User: How does an antibody grip a small helical surface where exposed hydrophobic side chains lie between acidic loops and basic residues? The target is a phosphopantetheine attachment site from Bacteroidales.

Target sequence: MKLEEFVKHFAEQFDDTDPSEIKYDTAFHDLEEWGSLVAMGVIALAKTRYGKEITGKEIKACTTVEDLFNTIASK

Starting antibody Fv: VH: EVQLVESGGGLVQPGGSLRLSCAASGFPIRNFFMNWVRQAPGKGLEWVSYIISRTGFTYYADSVKGRFTISRDNAKNSLYLQMNSLRAEDTAVYYCARYSQSPPTKRLSVHWGQGTLVTVSS VL: DIQLTQSPSSLSASVGDRVTITCQASQDDGIIINWYQQKPGKAPKLLIYDTSNLQTGVPSRFSGSGSGTDFTFTISSLQPEDIATYYCQQLFGSVPLTFGGGTKVEIK

Structure prediction before any mutation:
Amino acid sequence: MKLEEFVKHFAEQFDDTDPSEIKYDTAFHDLEEWGSLVAMGVIALAKTRYGKEITGKEIKACTTVEDLFNTIASK
Amino acid sequence: EVQLVESGGGLVQPGGSLRLSCAASGFPIRNFFMNWVRQAPGKGLEWVSYIISRTGFTYYADSVKGRFTISRDNAKNSLYLQMNSLRAEDTAVYYCARYSQSPPTKRLSVHWGQGTLVTVSS
Amino acid sequence: DIQLTQSPSSLSASVGDRVTITCQASQDDGIIINWYQQKPGKAPKLLIYDTSNLQTGVPSRFSGSGSGTDFTFTISSLQPEDIATYYCQQLFGSVPLTFGGGTKVEIK
Repeated sequence: MKLEEFVKHFAEQFDDTDPSEIKYDTAFHDLEEWGSLVAMGVIALAKTRYGKEITGKEIKACTTVEDLFNTIASK
Repeated sequence: EVQLVESGGGLVQPGGSLRLSCAASGFPIRNFFMNWVRQAPGKGLEWVSYIISRTGFTYYADSVKGRFTISRDNAKNSLYLQMNSLRAEDTAVYYCARYSQSPPTKRLSVHWGQGTLVTVSS
Repeated sequence: DIQLTQSPSSLSASVGDRVTITCQASQDDGIIINWYQQKPGKAPKLLIYDTSNLQTGVPSRFSGSGSGTDFTFTISSLQPEDIATYYCQQLFGSVPLTFGGGTKVEIK
């Protein structure tokens, strides 16, 4: 997994958020569009593109996009 | 106004195939979290599959994985469920459902179609 | 994989009674629970989203609470029009979203 590629794919889960707002150090829980459905998109991304299973508990424990990347990469 | 209309249900023999359609109107289907949910006669709701908004990532219940394929055609504003290798336990009413959330409140909204009946019987 | 156990499977109560339905997850995945009402021959209707939030247009006698593995749906004063089957649905488990088995509510 590469962080820059992950940040791009993470940003693609948003419909109304400009990708330029999403960087490796973005505190993603603070994004206006962040919610249940975007989180489901992230879970699906982890499974389908990276073959990794993550849960809502693990996502809640992350602050930044890089935190989430490291969590998925460590599995 | 949001409308979802399922079609393509019918009687099919075990091992057969069927393709369900869900025609959406009032919204662009590619922008929404779309689901198939089924309900066997006299039984509870069972989630079948979803396709995520813009990215098009898909996910399947274990009971249908490898046999069913969810897809969409954005030009026709339609969601599909290709069902192969059908079994008696796939007999159900199949619902198309749209999940959405609107900033800033993030209130969840769910819209359902009327359902289409699939009967798998010898 | 996470599994939901909804209890009871059916109940009968009098008009005005407090009704409580539980939804229990087999593991703590940090899930949230939506609650749906389904009347015969109709598609389900969302009542409670994100565990405790009342959907627009839903009477205030309906409520939801819980966290971790234990979630509760309550009708504070049962009305005749509340005869239906109620379903919990989890999001954020490691597996696809799932529904509980349902609770059929009847008037005595």

Model: It has to cover the greasy center while giving the polar rim suitable partners. Residues are numbered sequentially along each chain. All structures and binding effects here are computed estimates, untested by experiment. Each design is compared with the parent sequence, the best so far.

User: Does tyrosine in place of light-chain Ser94 weaken binding?

Model: Yes, it is predicted to. Serine only grazes the target, whereas tyrosine hydrogen-bonds to target Lys47 and rests on Glu53. However, heavy-chain contacts with target Gly41 and Leu45 disappear, suggesting that the ring shifts the fit.

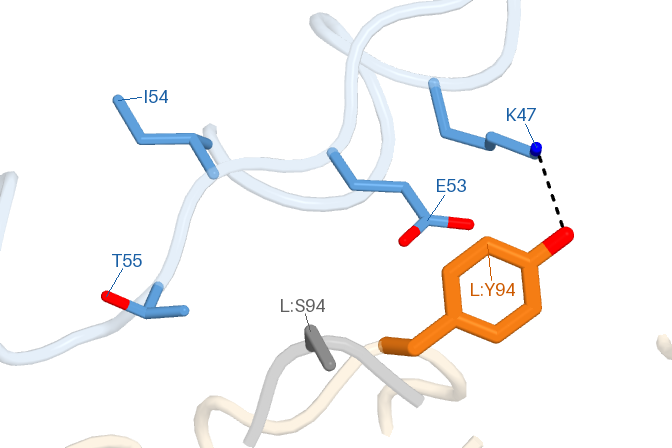
Tyrosine (orange) in place of light-chain Ser94 (gray), near target Lys47 and Glu53 (blue). Here and below, any dashes link polar atoms that lie close in one sampled model; the description keeps to bonds found in a majority of the models.

User: Is histidine in place of light-chain Leu91 favorable or unfavorable?

Model: Unfavorable, by prediction. Both touch target Met40, but a polar ring probably suits methionine less well. The heavy chain also loses contact with target Met40 and Gly41.

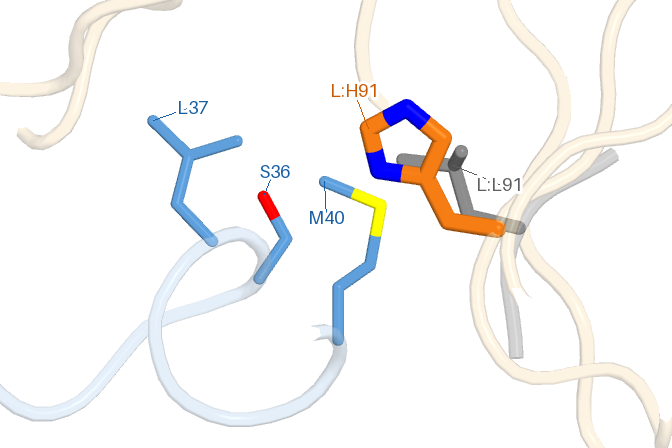
Histidine in place of light-chain Leu91, near target Leu37 and Met40.

User: Do asparagine, serine, glycine and phenylalanine in place of heavy-chain Phe57, Tyr99, Pro103 and Leu108, respectively, improve binding?

Model: No, modeled binding worsens. The three smaller residues give up packing on target Gln13, Leu45, Leu37 and Glu32, while the new phenylalanine stays on Leu37. Lost coverage is a plausible cause, though no single edit can be blamed.

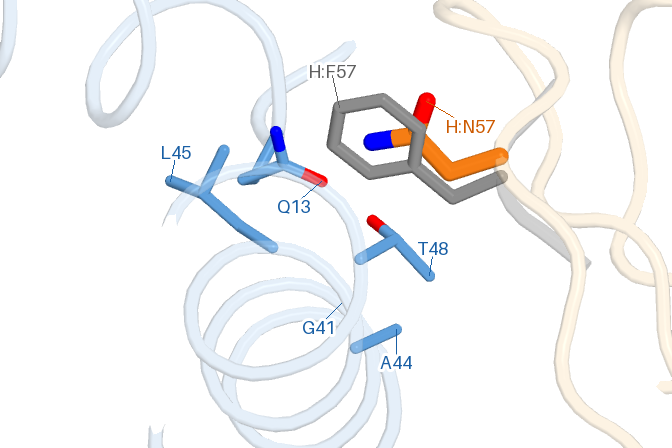
Asparagine in place of heavy-chain Phe57, near target Gln13 and Leu45.

User: Summarize the effect of phenylalanine and glutamate in place of heavy-chain Ile52 and Ser53, with methionine and serine in place of light-chain Ile32 and Phe92.

Model: Reduced predicted binding. In CDR-L3, Phe92 covers target Ser36, Ala39, Met40 and Ile43 and makes a backbone hydrogen bond to Gly56; serine keeps almost none of this. The glutamate also sits near like-charged target Asp15. Either could hurt.

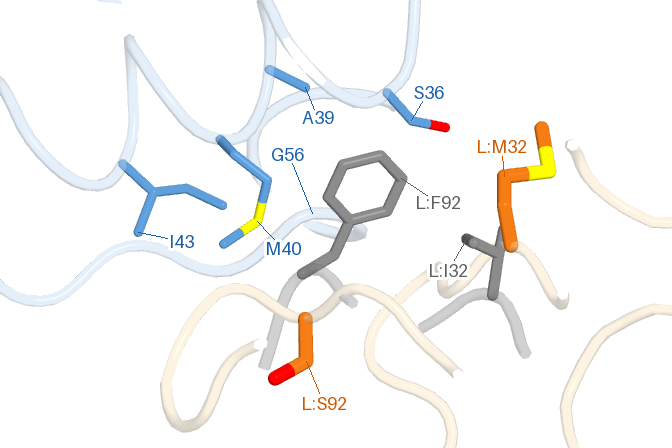
Serine and methionine in place of light-chain Phe92 and Ile32, near target Ser36, Met40 and Ile43.

User: With tyrosine and glutamate in place of heavy-chain Thr55 and Tyr59, and arginine in place of both light-chain Leu91 and Gly93, does the antibody hold on differently?

Model: Yes, its predicted hold is far weaker. No reliable bound arrangement emerges, so the new contacts are unknown. Putting charges where the parent packs against target Met40 and Lys47 may contribute.

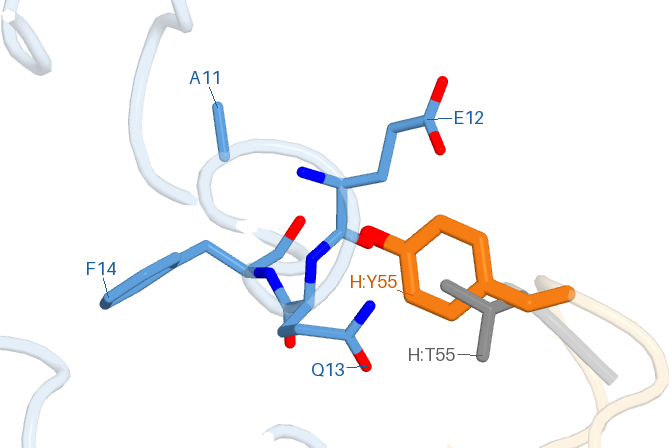
Tyrosine in place of heavy-chain Thr55, overlaid on the parent's pose near target Glu12 and Gln13.

User: Does alanine in place of heavy-chain Ser100 weaken binding?

Model: No, predicted binding looks unaffected. Both only brush target Leu37, so the hydroxyl seems dispensable. The parent stays.

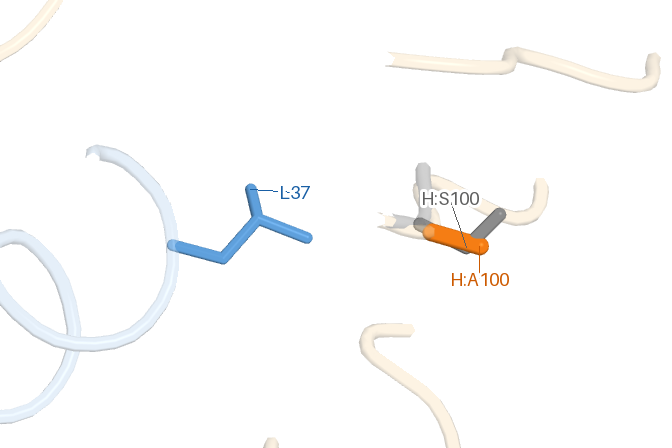
Alanine in place of heavy-chain Ser100, near target Leu37.

User: Is methionine in place of light-chain Phe92 favorable or unfavorable?

Model: Favorable, by prediction, and it enters the parent sequence. Methionine gives up target Met40 but keeps Ser36, Ala39, Ile43 and the backbone bond to Gly56. New contacts form elsewhere with target Glu32, Glu33 and Ser36. A flexible hydrophobic chain may fill this spot while letting neighboring loops settle closer.

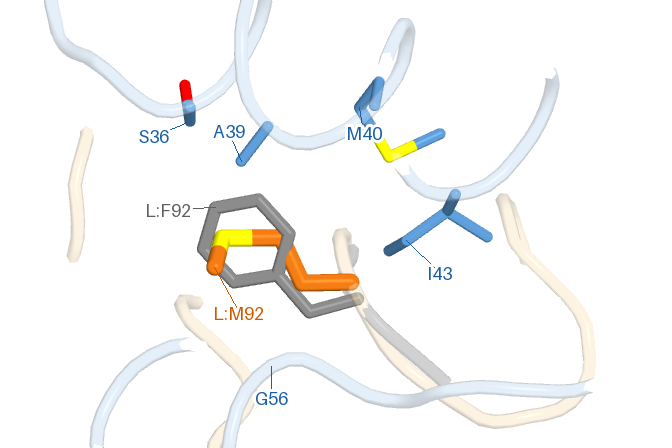
Methionine in place of light-chain Phe92, near target Ser36, Ala39, Ile43 and Gly56.

User: Does lysine in place of heavy-chain Arg54 improve binding?

Model: No, it is roughly neutral in the model and is not kept. Arginine now only skims target Asp15. Lysine preserves the charge and hydrogen-bonds to the target's Phe14 backbone, but light-chain Met92 loses target Ile43.

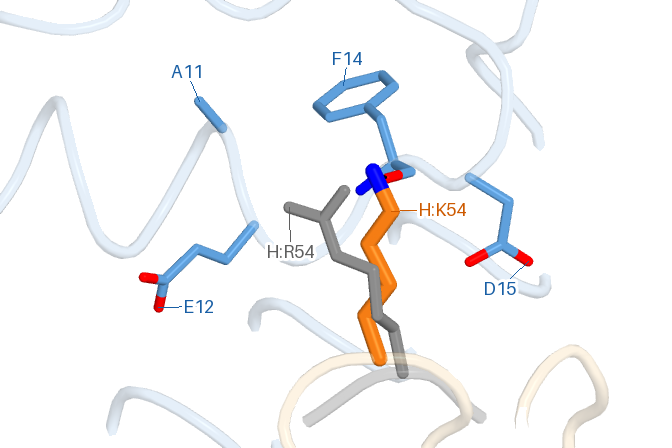
Lysine in place of heavy-chain Arg54, near target Phe14 and Asp15.

User: Summarize the effect of lysine in place of heavy-chain Pro104.

Model: Essentially unaltered predicted binding, so the parent stays. Like proline, lysine hardly reaches target Glu32, and it forms no salt bridge. Contacts gained by CDR-H2 may offset those lost by CDR-H3.

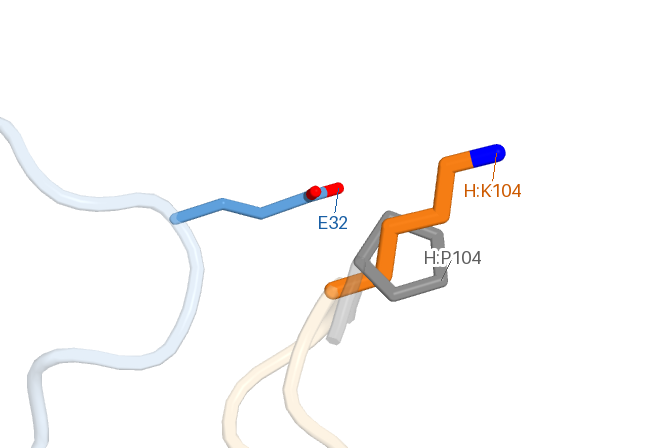
Lysine in place of heavy-chain Pro104, near target Glu32.

User: With lysine and serine in place of heavy-chain Asn31 and Gln101, and glutamine and phenylalanine in place of light-chain Gly30 and Met92, does the hold change?

Model: Yes, the modeled hold is far weaker. Serine cannot reproduce Gln101's hydrogen bonds to target Ser36 and Leu37, and the restored phenylalanine packs only on target Thr55. Glutamine reaches target Lys57 and Lys60, but CDR-L1 loses its salt bridge to Lys57 and its backbone bond to Gly56. Several anchors go together, so their shares are unclear.

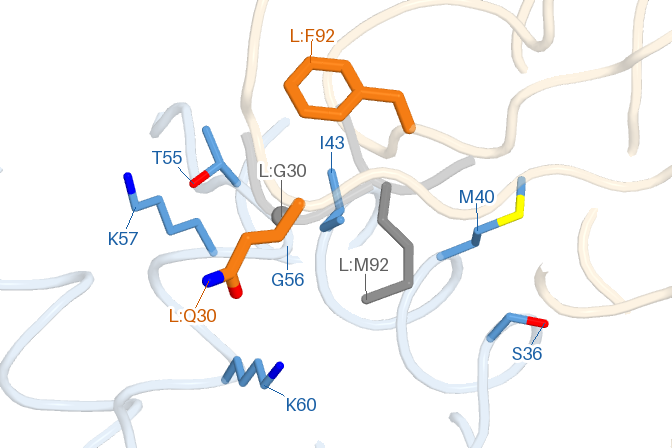
Phenylalanine and glutamine in place of light-chain Met92 and Gly30, near target Thr55, Lys57 and Lys60.

User: Does tyrosine in place of light-chain Asp29 weaken binding?

Model: Yes, it is expected to. Both residues pack on target Thr55 and make backbone hydrogen bonds to Gly56 and Lys57. Light-chain Asp1 ends up near like-charged target Glu53, but the local contacts do not explain the loss.

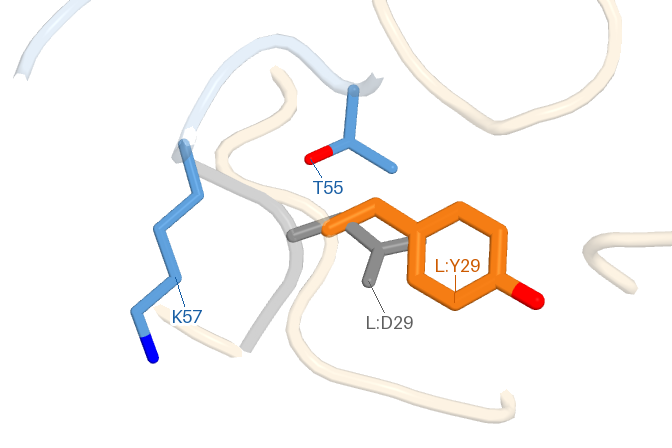
Tyrosine in place of light-chain Asp29, near target Thr55 and Lys57.

User: Is methionine in place of light-chain Gly93 favorable or unfavorable?

Model: Strongly unfavorable, by prediction. Glycine grazes target Thr55; methionine grazes Ile43, which neighboring light-chain Met92 loses. The heavy chain even gains contacts, so the size of the drop is unexplained. The loop may need glycine's backbone freedom.

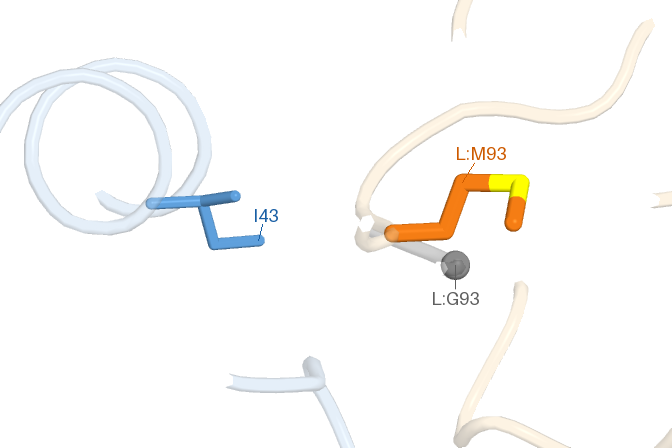
Methionine in place of light-chain Gly93, near target Ile43.

User: Do valine and tyrosine in place of heavy-chain Phe57 and Leu108, with glutamate in place of both light-chain Asp28 and Ile31, improve binding?

Model: No, computed binding is far worse. Valine touches target Thr48 but abandons Ala44 and Leu45. The glutamate replacing Asp28 has the same charge yet loses the salt bridge to target Lys57, suggesting that length matters. The edits' separate effects are unknown.

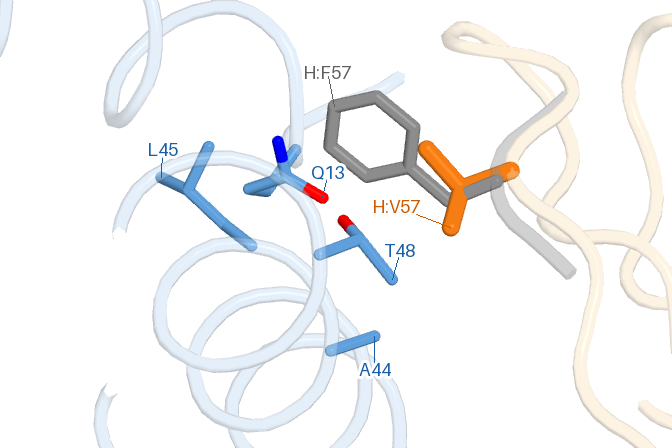
Valine in place of heavy-chain Phe57, near target Ala44, Leu45 and Thr48.

User: Summarize the effect of lysine in place of each of heavy-chain Arg54, Thr55 and Pro103, plus isoleucine in place of heavy-chain Tyr99.

Model: Reduced predicted binding. Lysines gain hydrogen bonds to target Asp15 and a salt bridge to Asp16, and isoleucine stays on Leu37. Yet packing on target Leu45, Glu32 and Trp34 is lost, and exposed polar contacts may not repay that.

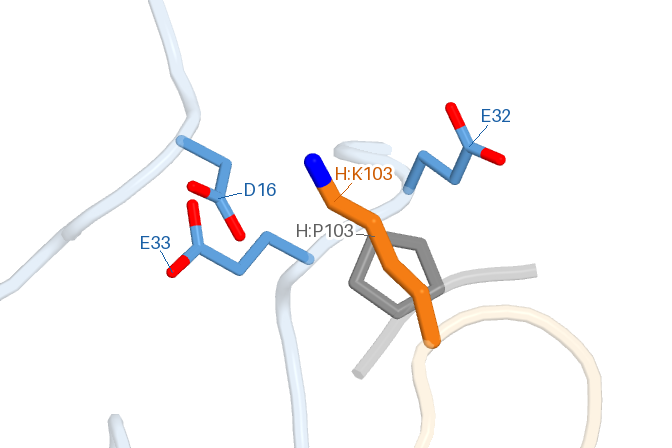
Lysine in place of heavy-chain Pro103, near target Asp16, Glu32 and Glu33.

User: With lysine, tyrosine and valine in place of heavy-chain Asn31, Thr55 and Lys106, and tryptophan in place of light-chain Gly30, does the hold change?

Model: Yes, it is predicted to be far weaker. Valine cannot make Lys106's hydrogen bonds to the backbone of target Glu32 and Trp34. Tryptophan lies on target Lys57 and Lys60, but CDR-L1 again loses its salt bridge and its bond to target Gly56. Both designs that enlarge Gly30 share this pattern, though neither isolates the edit.

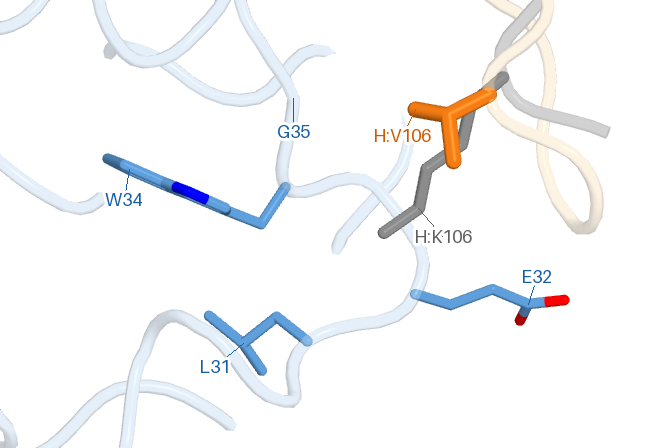
Valine in place of heavy-chain Lys106, near target Glu32 and Trp34.

User: Does asparagine in place of light-chain Asp29 weaken binding?

Model: No, it strengthens predicted binding and joins the parent sequence. Contacts with target Thr55, Gly56 and Lys57 persist, while heavy-chain Tyr59 gains hydrogen bonds to target Ala44 and Thr48. Since tyrosine here fares worse, removing the charge is not enough; a small neutral amide may simply fit better.

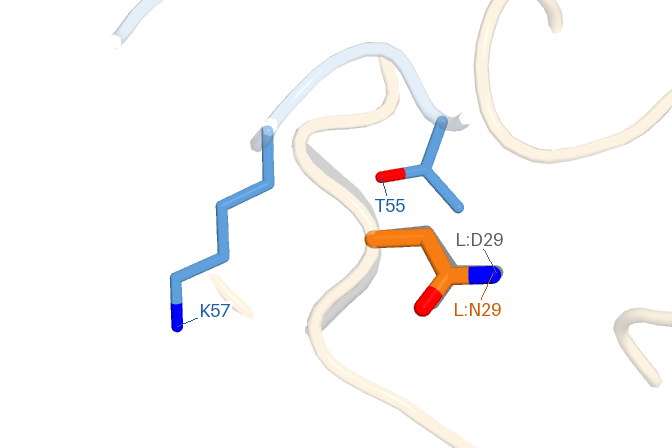
Asparagine in place of light-chain Asp29, near target Thr55 and Lys57.

User: Is tyrosine in place of heavy-chain Phe57 favorable or unfavorable?

Model: Neither; it looks neutral in the model, and the parent stays. The ring still covers target Ala44, Leu45 and Thr48, and a hydrogen bond replaces packing on Arg49, apparently an even trade.

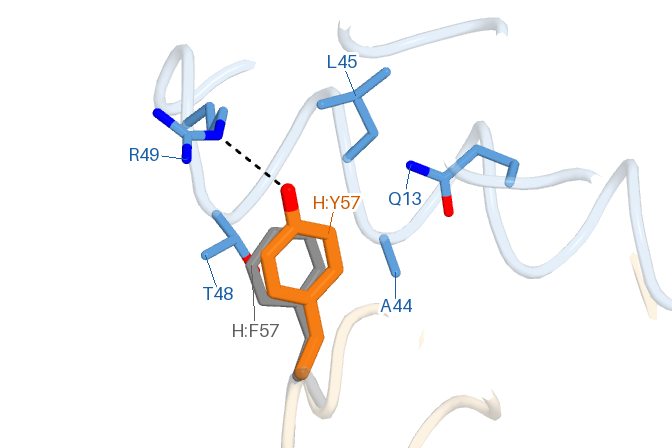
Tyrosine in place of heavy-chain Phe57, near target Leu45, Thr48 and Arg49.

User: Do lysine, tyrosine and lysine in place of heavy-chain Arg54, Phe57 and Pro104, with glutamate in place of light-chain Pro96, improve binding?

Model: Yes, by prediction, and all are kept. Tyrosine again bonds to target Arg49. Lys104 rests on target Glu32 as proline does, while Lys54 loses arginine's contacts with target Glu12 and Phe14. Glutamate only grazes target Met40, but neighboring light-chain Val95 now packs on target Ile43. Each heavy-chain edit is neutral alone in its own parent, so the gain could come from the glutamate or from the combination.

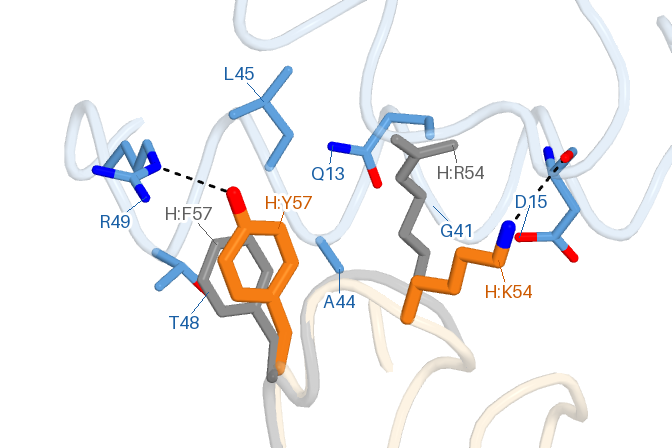
Tyrosine and lysine in place of heavy-chain Phe57 and Arg54, near target Asp15, Leu45 and Arg49.

User: Which design is best overall?

Model: That last one, predicted to bind far better than the start, with a confidently modeled interface. It carries heavy-chain Lys54, Tyr57 and Lys104 and light-chain Asn29, Met92 and Glu96.

Final sequence: VH: EVQLVESGGGLVQPGGSLRLSCAASGFPIRNFFMNWVRQAPGKGLEWVSYIISKTGYTYYADSVKGRFTISRDNAKNSLYLQMNSLRAEDTAVYYCARYSQSPKTKRLSVHWGQGTLVTVSS VL: DIQLTQSPSSLSASVGDRVTITCQASQDNGIIINWYQQKPGKAPKLLIYDTSNLQTGVPSRFSGSGSGTDFTFTISSLQPEDIATYYCQQLMGSVELTFGGGTKVEIK

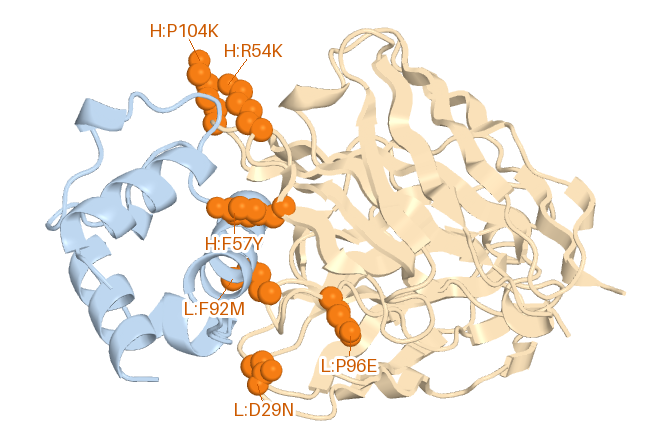
The final complex, with the target pale blue, the antibody pale orange and the changed side chains as orange spheres.

User: What does this target want from a binder?

Model: The predictions favor hydrophobic cover over its center: heavy-chain Phe33, Tyr99 and Leu108 on target Leu37, heavy-chain Tyr50 and light-chain Leu91 on target Met40, and flexible light-chain Met92 beside target Ala39. Aromatic rings at heavy-chain positions 57 and 59 cover the target helix from Ala44 to Arg49.

At the rim, they favor well-placed polar groups: heavy-chain Gln101 bonding to target Ser36 and Leu37, heavy-chain Lys106 to the target's Glu32 backbone, light-chain Asp28 pairing with target Lys57, and compact light-chain Asn29 against the target's Gly56 and Lys57 backbone.

They disfavor bulk at light-chain positions 29, 93 and 94, and polar replacements for light-chain Leu91. On weaker evidence from combined edits, they also argue against enlarging light-chain Gly30, shrinking the aromatic anchors, or trading packing for exposed charge pairs.